Point edits to a minibinder against PilT

The target is the twitching motility protein PilT from Halobacteria, possibly a single domain of it.

Target sequence: MRVVFDANGLMTPSQHNVDVFDEAERLIGGYDAVVPDAVVRELKALADKGDKDAAVGLRFAEERCEVVDTEPTHGDDAVVETAEATEGDSAVVTNDAKLKDRLLERNVPVLYLRQKNRLEAEYP

Starting minibinder: QEEEEEEEEEEELERRFRRQVEIFGFSIRVNLEEKGVEEEEIEERYEEFRRRIEEMESQEEQIEYMRELLEKYDYGEHATRQFENIERVRRQ

This is the structural model for those sequences.
């Protein structure tokens, strides 16, 4: 099982004091953490503007995730491509309601922040 | 049953604590990068932080070490906030 992380998902640990990696394991079991390169670039751009939660998120991407190359340069599109390109089951960590809807339409489970203190899973 | 539930809860709290300490360490790195400290020095100080955390026998020692770091150095508000989160979780 793979879990694909969006930029706001990787920012969640320092923003809200929620361990999204541990929460993902709680919800779906063992997994490989993956992040599209477009998301890494998005985090870097935010960090360059002084967003410290993004700077921490970038460290998590670099140290805890496998970075994968994608054709889309926009983060949302890259996340969808990555989730669909994975053989076997995949899920996505994101707090973006529009991206969540796109993923559910494509039969991809979504893990998202609920009540600022935990992740919850929504299945297609 | 009761004993298993307490063990699982303790393991979750320990994993959460370790993650929060990792975030605190990243916050220190971010602060040093903002100050223009050379990457080699940042790596040395970060690895010293990780080494000291690993050598300590208890969370209480680790919390005191992080508190001492914040008292000795100005690592900024982000690192301070992460430390406050660590203290809050420890009390739970």
């Amino acid at each position: 099982m793979r879990v694909v992380f969006d930029a706001n998902g990787l920012m969640t640990p320092s923003q809200h004091n929620v361990d999204v990696f541990d929460e993902a394991e709680r919800l779906i079991g063992g997994y490989d953490a993956v992040v599209p390169d477009a998301v890494v670039r998005e985090l870097k751009a935010l960090a360059d503007k002084g967003d410290k939660d993004a700077a921490v998120g970038l460290r998590f991407a670099e140290e805890r995730c496998e970075v994968v190359d994608t054709e889309p340069t926009h983060g949302d599109d890259a996340v969808v491509e990555t989730a669909e390109a994975t053989e076997g089951d995949s899920a996505v960590v994101t707090n973006d309601a529009k991206l969540k809807d796109r993923l559910l339409e494509r039969n991809v489970p979504v893990l998202y922040l609920r009540q600022k203190n935990r992740l919850e899973a929504e299945y297609p | 049953q009761e004993e298993e539930e307490e063990e699982e809860e303790e393991e979750e709290l320990e994993r959460r604590f370790r993650r929060q300490v990792e975030i605190f360490g990243f916050s220190i790195r971010v602060n040093l990068e903002e100050k223009g400290v050379e990457e080699e020095e940042i790596e040395e100080r970060y690895e010293e932080f990780r080494r000291r955390i690993e050598e300590m026998e208890s969370q209480e020692e680790q919390i005191e070490y992080m508190r001492e770091l914040l008292e000795k150095y100005d690592y900024g508000e982000h690192a301070t906030r992460q430390f406050e989160n660590i203290e809050r979780v420890r009390r739970q």

All structures and effects on binding below were computed rather than measured, and they may be mistaken.

1. The first mutant carried E12R, in the binder's helix 1, where the glutamate had no lasting contact with the target. The modelled interface improved, and this mutant became the incumbent, the best design so far. The arginine only grazed the target's D22 and E23. The gain was probably electrostatic, since a positive charge had replaced a negative one beside two acidic residues.

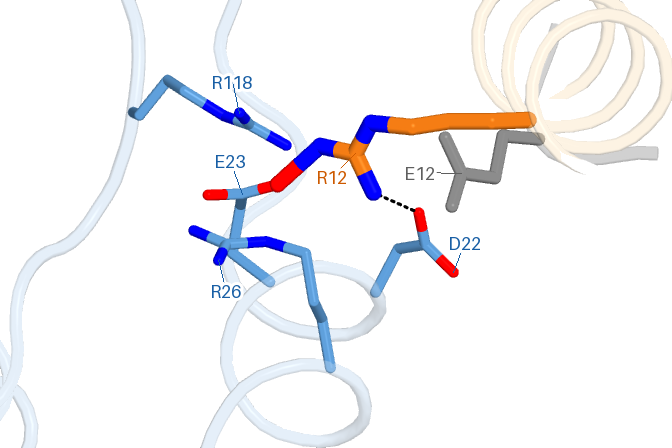
E12R near the target's D22, E23 and R118, with the old side chain in gray, the new one in orange and target residues in blue. Throughout, dashed lines are the polar contacts of just the one model drawn; a bond that most other predictions lack is treated as absent in the text.

2. Q20Y replaced a helix 1 glutamine that hydrogen-bonded to N17, in a target loop. Against the incumbent, the modelled interface deteriorated, so Q20 stayed. The tyrosine lay against N17 and hydrogen-bonded to its backbone. Those contacts do not explain the loss, though a rigid ring may suit this polar loop less than a flexible amide.

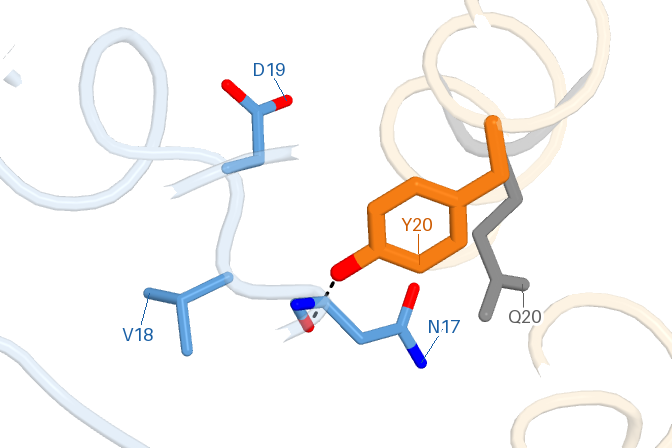
Q20Y beside the target's N17, V18 and D19.

3. Next came E22L. The binder's E22 formed a salt bridge with the target's R64, while also lying near the like-charged E63. The modelled interface deteriorated sharply, and the edit was dropped. The mutant could not be placed reliably on the target, so there were no new contacts to read. Leucine cannot pair with R64, and that pairing probably outweighed any repulsion from E63.

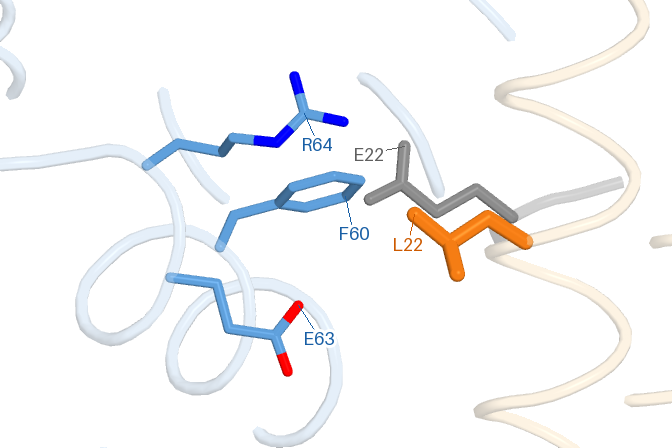
E22L with the target's F60, E63 and R64.

4. In helix 4, H78E changed a histidine that rested against the target's K52 and hydrogen-bonded to its D53. A large deterioration of the modelled interface followed, leaving the incumbent in place. The prediction gave no trustworthy binding position. Glutamate might seem a good partner for K52, but it removes the ring and puts a negative charge by D53, and either could have hurt.

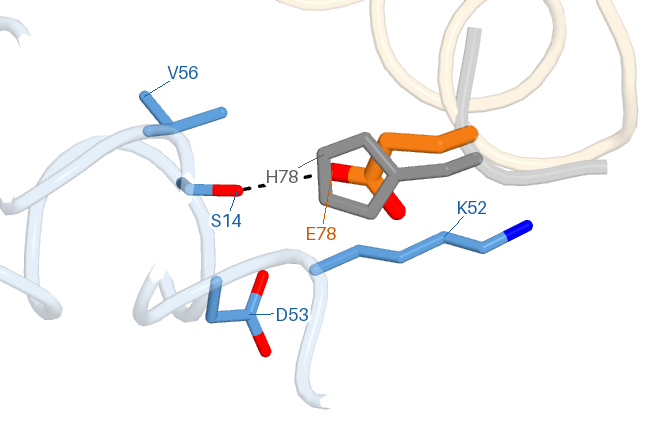
H78E among the target's S14, K52, D53 and V56.

5. R19V altered a helix 1 arginine that lay across the target's D19, F21 and F60, forming a salt bridge with D19 despite the target's R64 nearby. The modelled interface deteriorated, and R19 was retained. Valine still touched D19 and F60, but lost F21 and the salt bridge, probably the main costs. Other contacts shifted too, with the binder's Q20 losing its hydrogen bond to the target's N17.

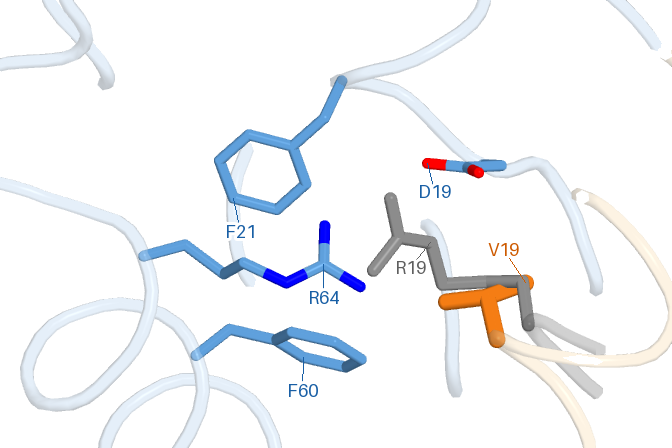
R19V facing the target's D19, F21, F60 and R64.

6. The binder's N85, in helix 4, sat against the target's N17, and this mutant carried N85E. The edit was discarded because the modelled interface deteriorated. Glutamate kept the contact and even added a hydrogen bond to N17, although the binder's Q82 no longer nestled against the target's S14. The cause is unclear, but an extra hydrogen bond may not repay the cost of partly shielding a charge from water.

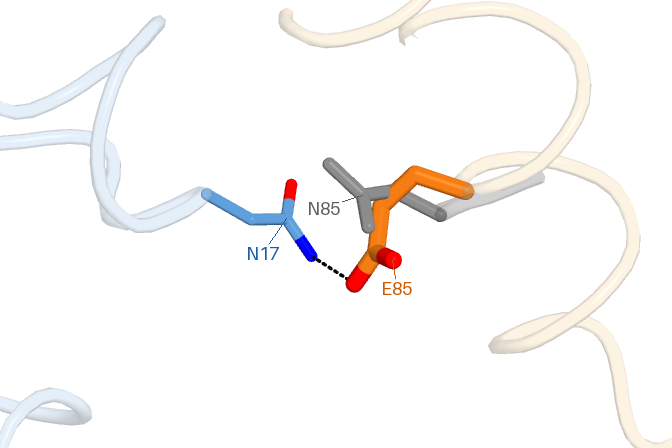
N85E next to the target's N17.

7. H78N returned to the binder histidine that met the target's K52 and D53. Here the modelled interface deteriorated severely, and the histidine stayed. As with glutamate, the binder's placement became too uncertain to interpret. Asparagine is neutral and can hydrogen-bond, so charge alone cannot account for both results. The site more likely needs the reach and flat surface of a ring.

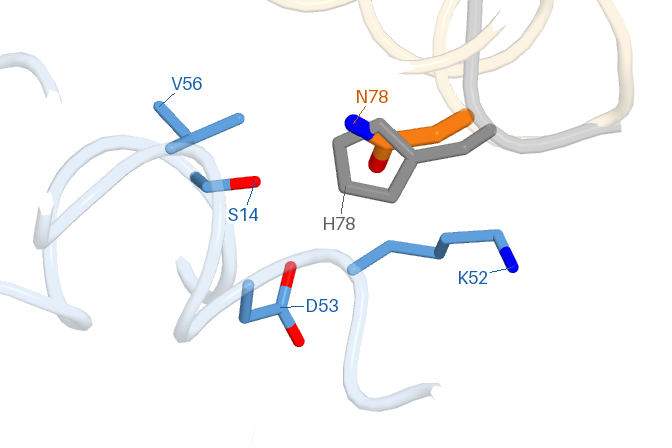
H78N with the target's S14, K52, D53 and V56.

8. I23T changed a helix 1 isoleucine nestled among the target's P13, S14 and F60. The modelled interface improved greatly, and the mutant, carrying E12R and I23T, became the incumbent. Threonine kept S14 and F60, no longer reached P13, and showed no new hydrogen bond. The contacts offer no firm explanation, but isoleucine may have been a little too large to let the helix settle.

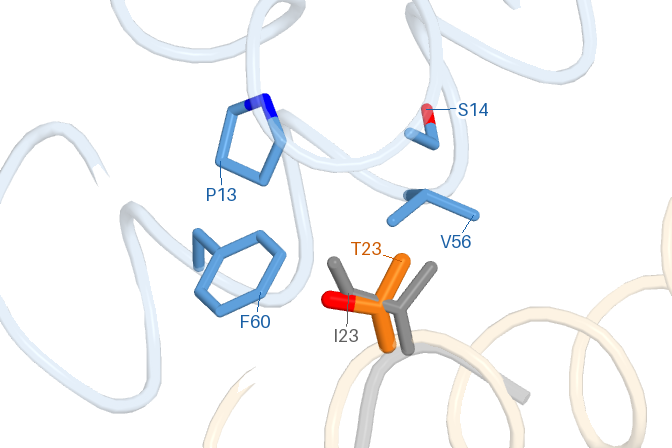
I23T among the target's P13, S14, V56 and F60.

9. With R81M, the edit fell on a helix 4 arginine that formed a salt bridge with the target's D53. Compared with the new incumbent, the modelled interface deteriorated, so it was not kept. Methionine found no stable partner on the target. It is long and flexible like arginine but uncharged, which suggests that the positive charge was what counted.

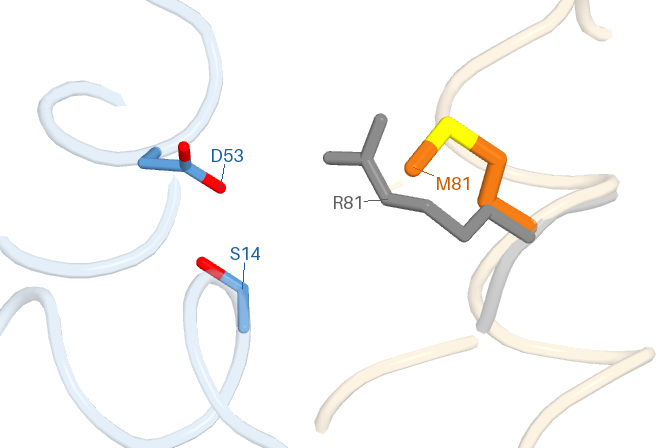
R81M near the target's S14 and D53.

10. R19Q revisited the binder arginine that paired with the target's D19 and lay against F21 and F60. The deterioration in the modelled interface was large, and arginine again remained. Glutamine hydrogen-bonded to D19 and touched F60, but like valine it lacked the salt bridge and the F21 contact. A neutral hydrogen bond was apparently no substitute for arginine's charge and length.

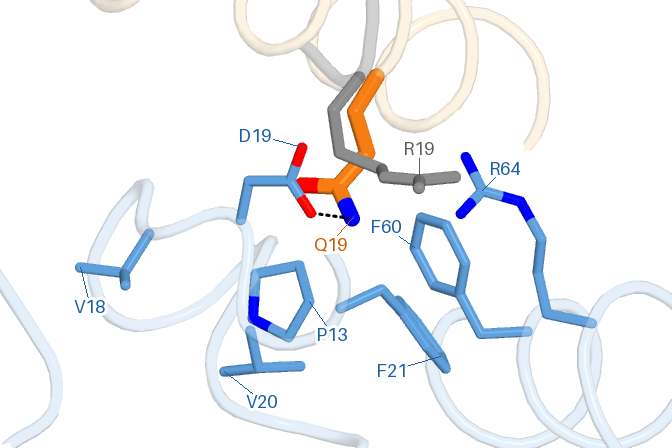
R19Q with the target's D19, F21, F60 and R64.

11. R16L replaced a helix 1 arginine that had no consistent partner on the target. This improved the modelled interface, and L16 joined R12 and T23 in the incumbent. Leucine only brushed the target's N17 and D19, while the binder's R12 came to rest against the target's R118. Such light contacts leave the reason uncertain. Leucine may have given the loop some nonpolar cover, or eased the crowding of positive charge among the binder's R12, R15 and R19.

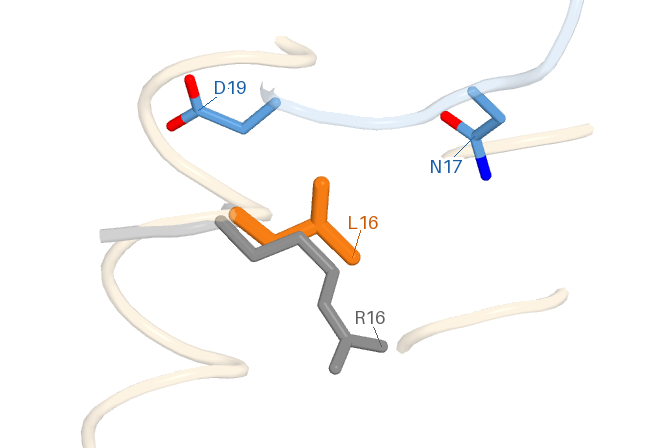
R16L beside the target's N17 and D19.

12. The binder's S27, in helix 1, made only glancing contact with the target's V56, and the edit here was S27G. The modelled interface deteriorated, so serine was kept. Glycine was just as marginally in touch with V56, leaving nothing in the contacts to explain the result. Its flexible backbone tends to destabilize helices, and it may have loosened the one carrying much of the interface.

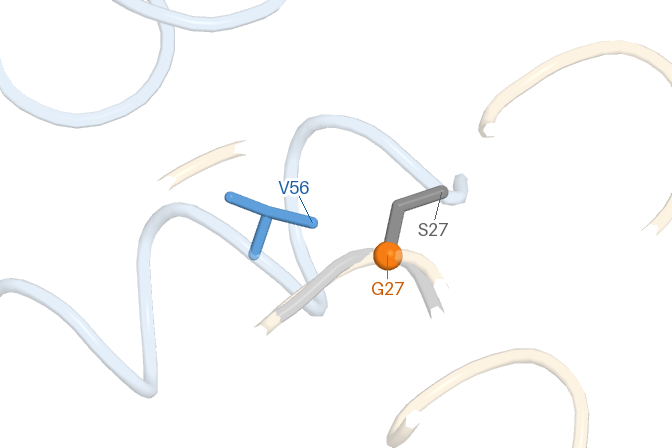
S27G near the target's V56.

13. L16E changed the recently added binder leucine, which skimmed the target's N17 and D19. The modelled interface deteriorated badly, and the incumbent stood. Glutamate held no contact of its own, and the binder's R12 and R15 lost their close packing with the target's R118 and D22, respectively. Repulsion from the target's D19 is the likely cause, showing how a position with little direct contact can still matter.

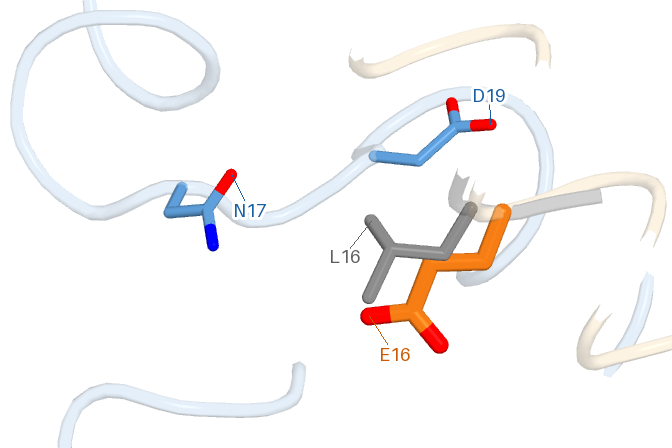
L16E beside the target's N17 and D19.

14. I86V shortened a helix 4 isoleucine that made no regular contact with the target. The modelled interface was essentially unchanged, and the edit was not carried forward. Valine also stayed clear of the target. Elsewhere, the binder's L16 settled against the target's V18 and D19 and backbone hydrogen bonds to the target shifted, with no evident net effect.

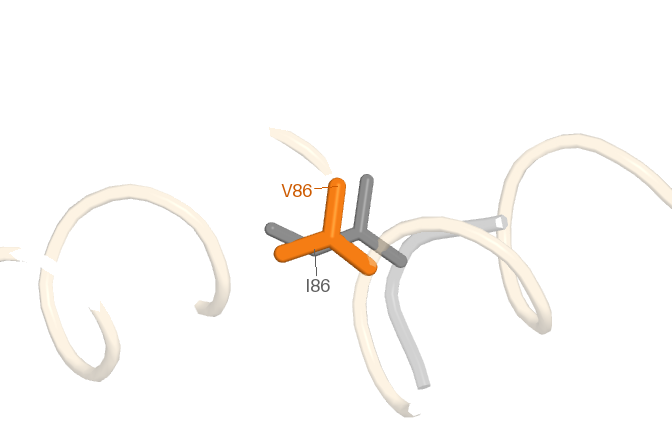
I86V, with no target residue close enough to be drawn.

15. One position along, E87L replaced a binder glutamate that likewise had no target partner. It made no real difference to the modelled interface, and E87 stayed. Leucine gained no contact either. Removing a negative charge here, unlike at position 12, brought no benefit, presumably because the site is too far from the target.

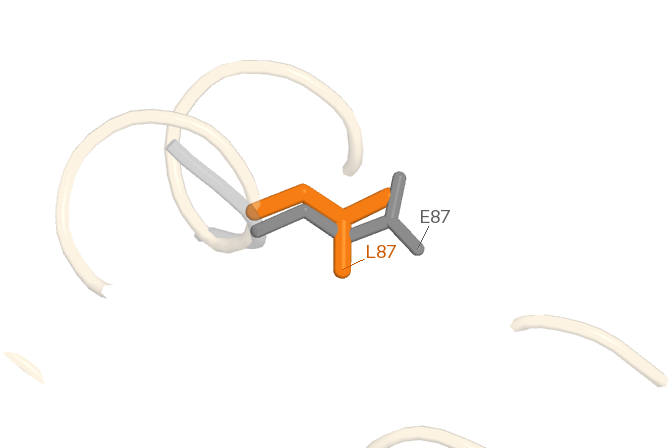
E87L, with no target residue near enough to show.

16. H78Y put tyrosine in place of the binder histidine that lay against the target's K52 and hydrogen-bonded to D53. The modelled interface held about level, so the incumbent kept H78. Tyrosine hydrogen-bonded to the target's S14 and D53 and lay against K52, D53 and V56, but the binder's Q20 lost its hold on the target's N17, perhaps offsetting those gains. Set beside the glutamate and asparagine mutants, this suggests that a ring able to hydrogen-bond is what the site needs.

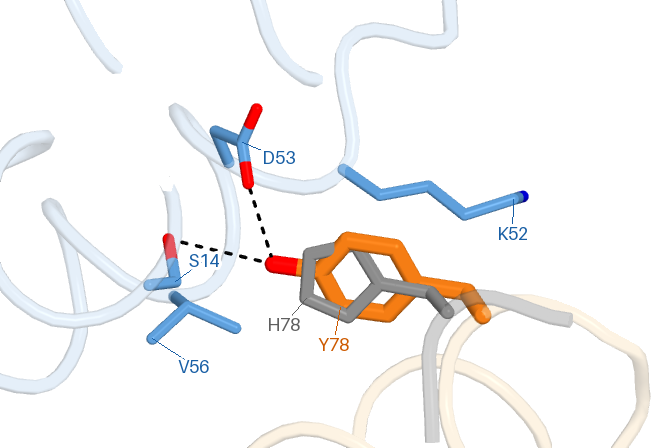
H78Y among the target's S14, K52, D53 and V56.

17. R15Y changed a helix 1 arginine that lay against the target's D22 and formed a salt bridge with it. The result was a steep deterioration of the modelled interface, and the edit was set aside. Tyrosine still touched D22 but could not supply an opposite charge. With the contact kept and the salt bridge gone, the ion pair looks like this position's main contribution.

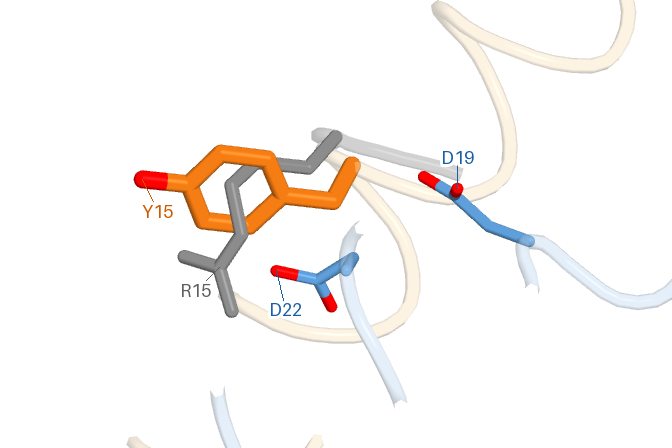
R15Y near the target's D19 and D22.

18. The binder's F26 spread across V56, R59, F60 and E63 on a target helix, and this mutant carried F26L. The modelled interface deteriorated, and phenylalanine was retained. Leucine kept V56, R59 and F60 but fell short of E63. Being hydrophobic was apparently not enough, and the broad aromatic ring probably covers this surface more fully.

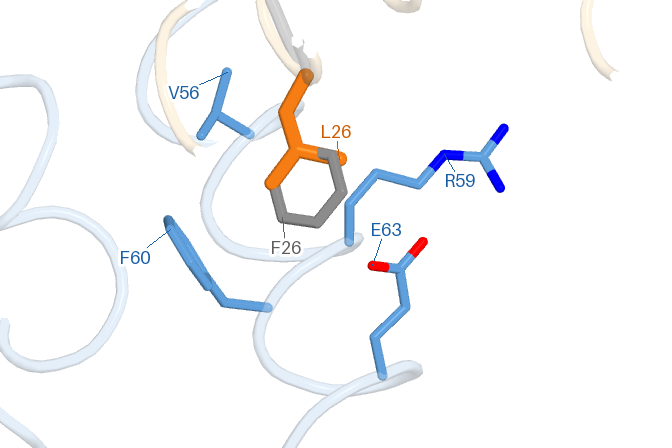
F26L against the target's V56, R59, F60 and E63.

19. T23V swapped the binder threonine, which touched the target's S14 and F60, for a nonpolar residue of similar shape. The modelled interface neither improved nor deteriorated appreciably, and T23 stayed. Valine kept both contacts and regained the target's P13. The earlier gain over isoleucine therefore probably came from smaller size, rather than from the hydroxyl or from losing touch with P13.

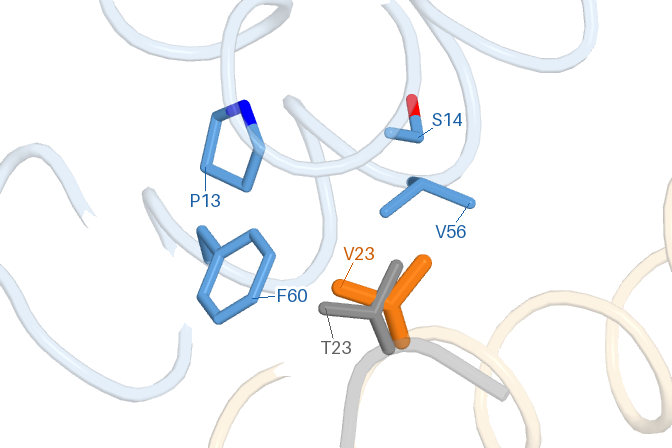
T23V among the target's P13, S14, V56 and F60.

The best design overall was the incumbent from mutant 11, carrying E12R, R16L and I23T. Its modelled interface was greatly improved over the start and was predicted with confidence.

Final minibinder: QEEEEEEEEEERLERLFRRQVETFGFSIRVNLEEKGVEEEEIEERYEEFRRRIEEMESQEEQIEYMRELLEKYDYGEHATRQFENIERVRRQ

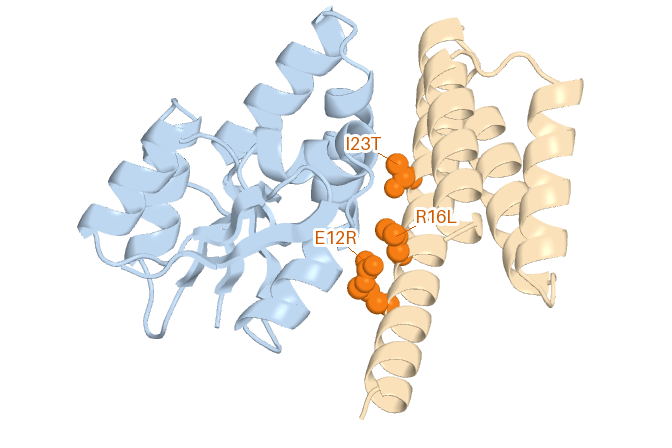
The final complex, with the target in pale blue, the binder in pale orange and the side chains that differ from the start as orange spheres.

For this target, the predictions favor a binder whose helix 1 pairs charges around a compact packed center. They favor arginine at binder positions 15 and 19, facing the target's D22 and D19, and glutamate at 22, facing the target's R64. Arginine was also preferred to glutamate at 12, near the target's acidic D22 and E23. In the center, they favor a small branched residue, threonine or valine, at 23 against the target's S14 and F60, and phenylalanine at 26 over its V56, R59 and F60. Leucine was the best residue tried at 16, and glutamine beat tyrosine at 20, both beside the target's N17 loop.

On helix 4, the predictions favor histidine or tyrosine at 78, against the target's K52 and D53, and asparagine over glutamate at 85. Arginine beat methionine at 81, although its salt bridge to the target's D53 was not seen in the final model. The edits at 86 and 87, away from the target, made little difference.

The changes they disfavor are neutral replacements for the charges at binder positions 15, 19 and 22, glutamate at 16, glutamate or asparagine at 78, isoleucine's extra bulk at 23, a smaller side chain at 26 and glycine at 27. Added contacts alone were a poor guide to predicted binding, and the largest gain came from making a side chain smaller.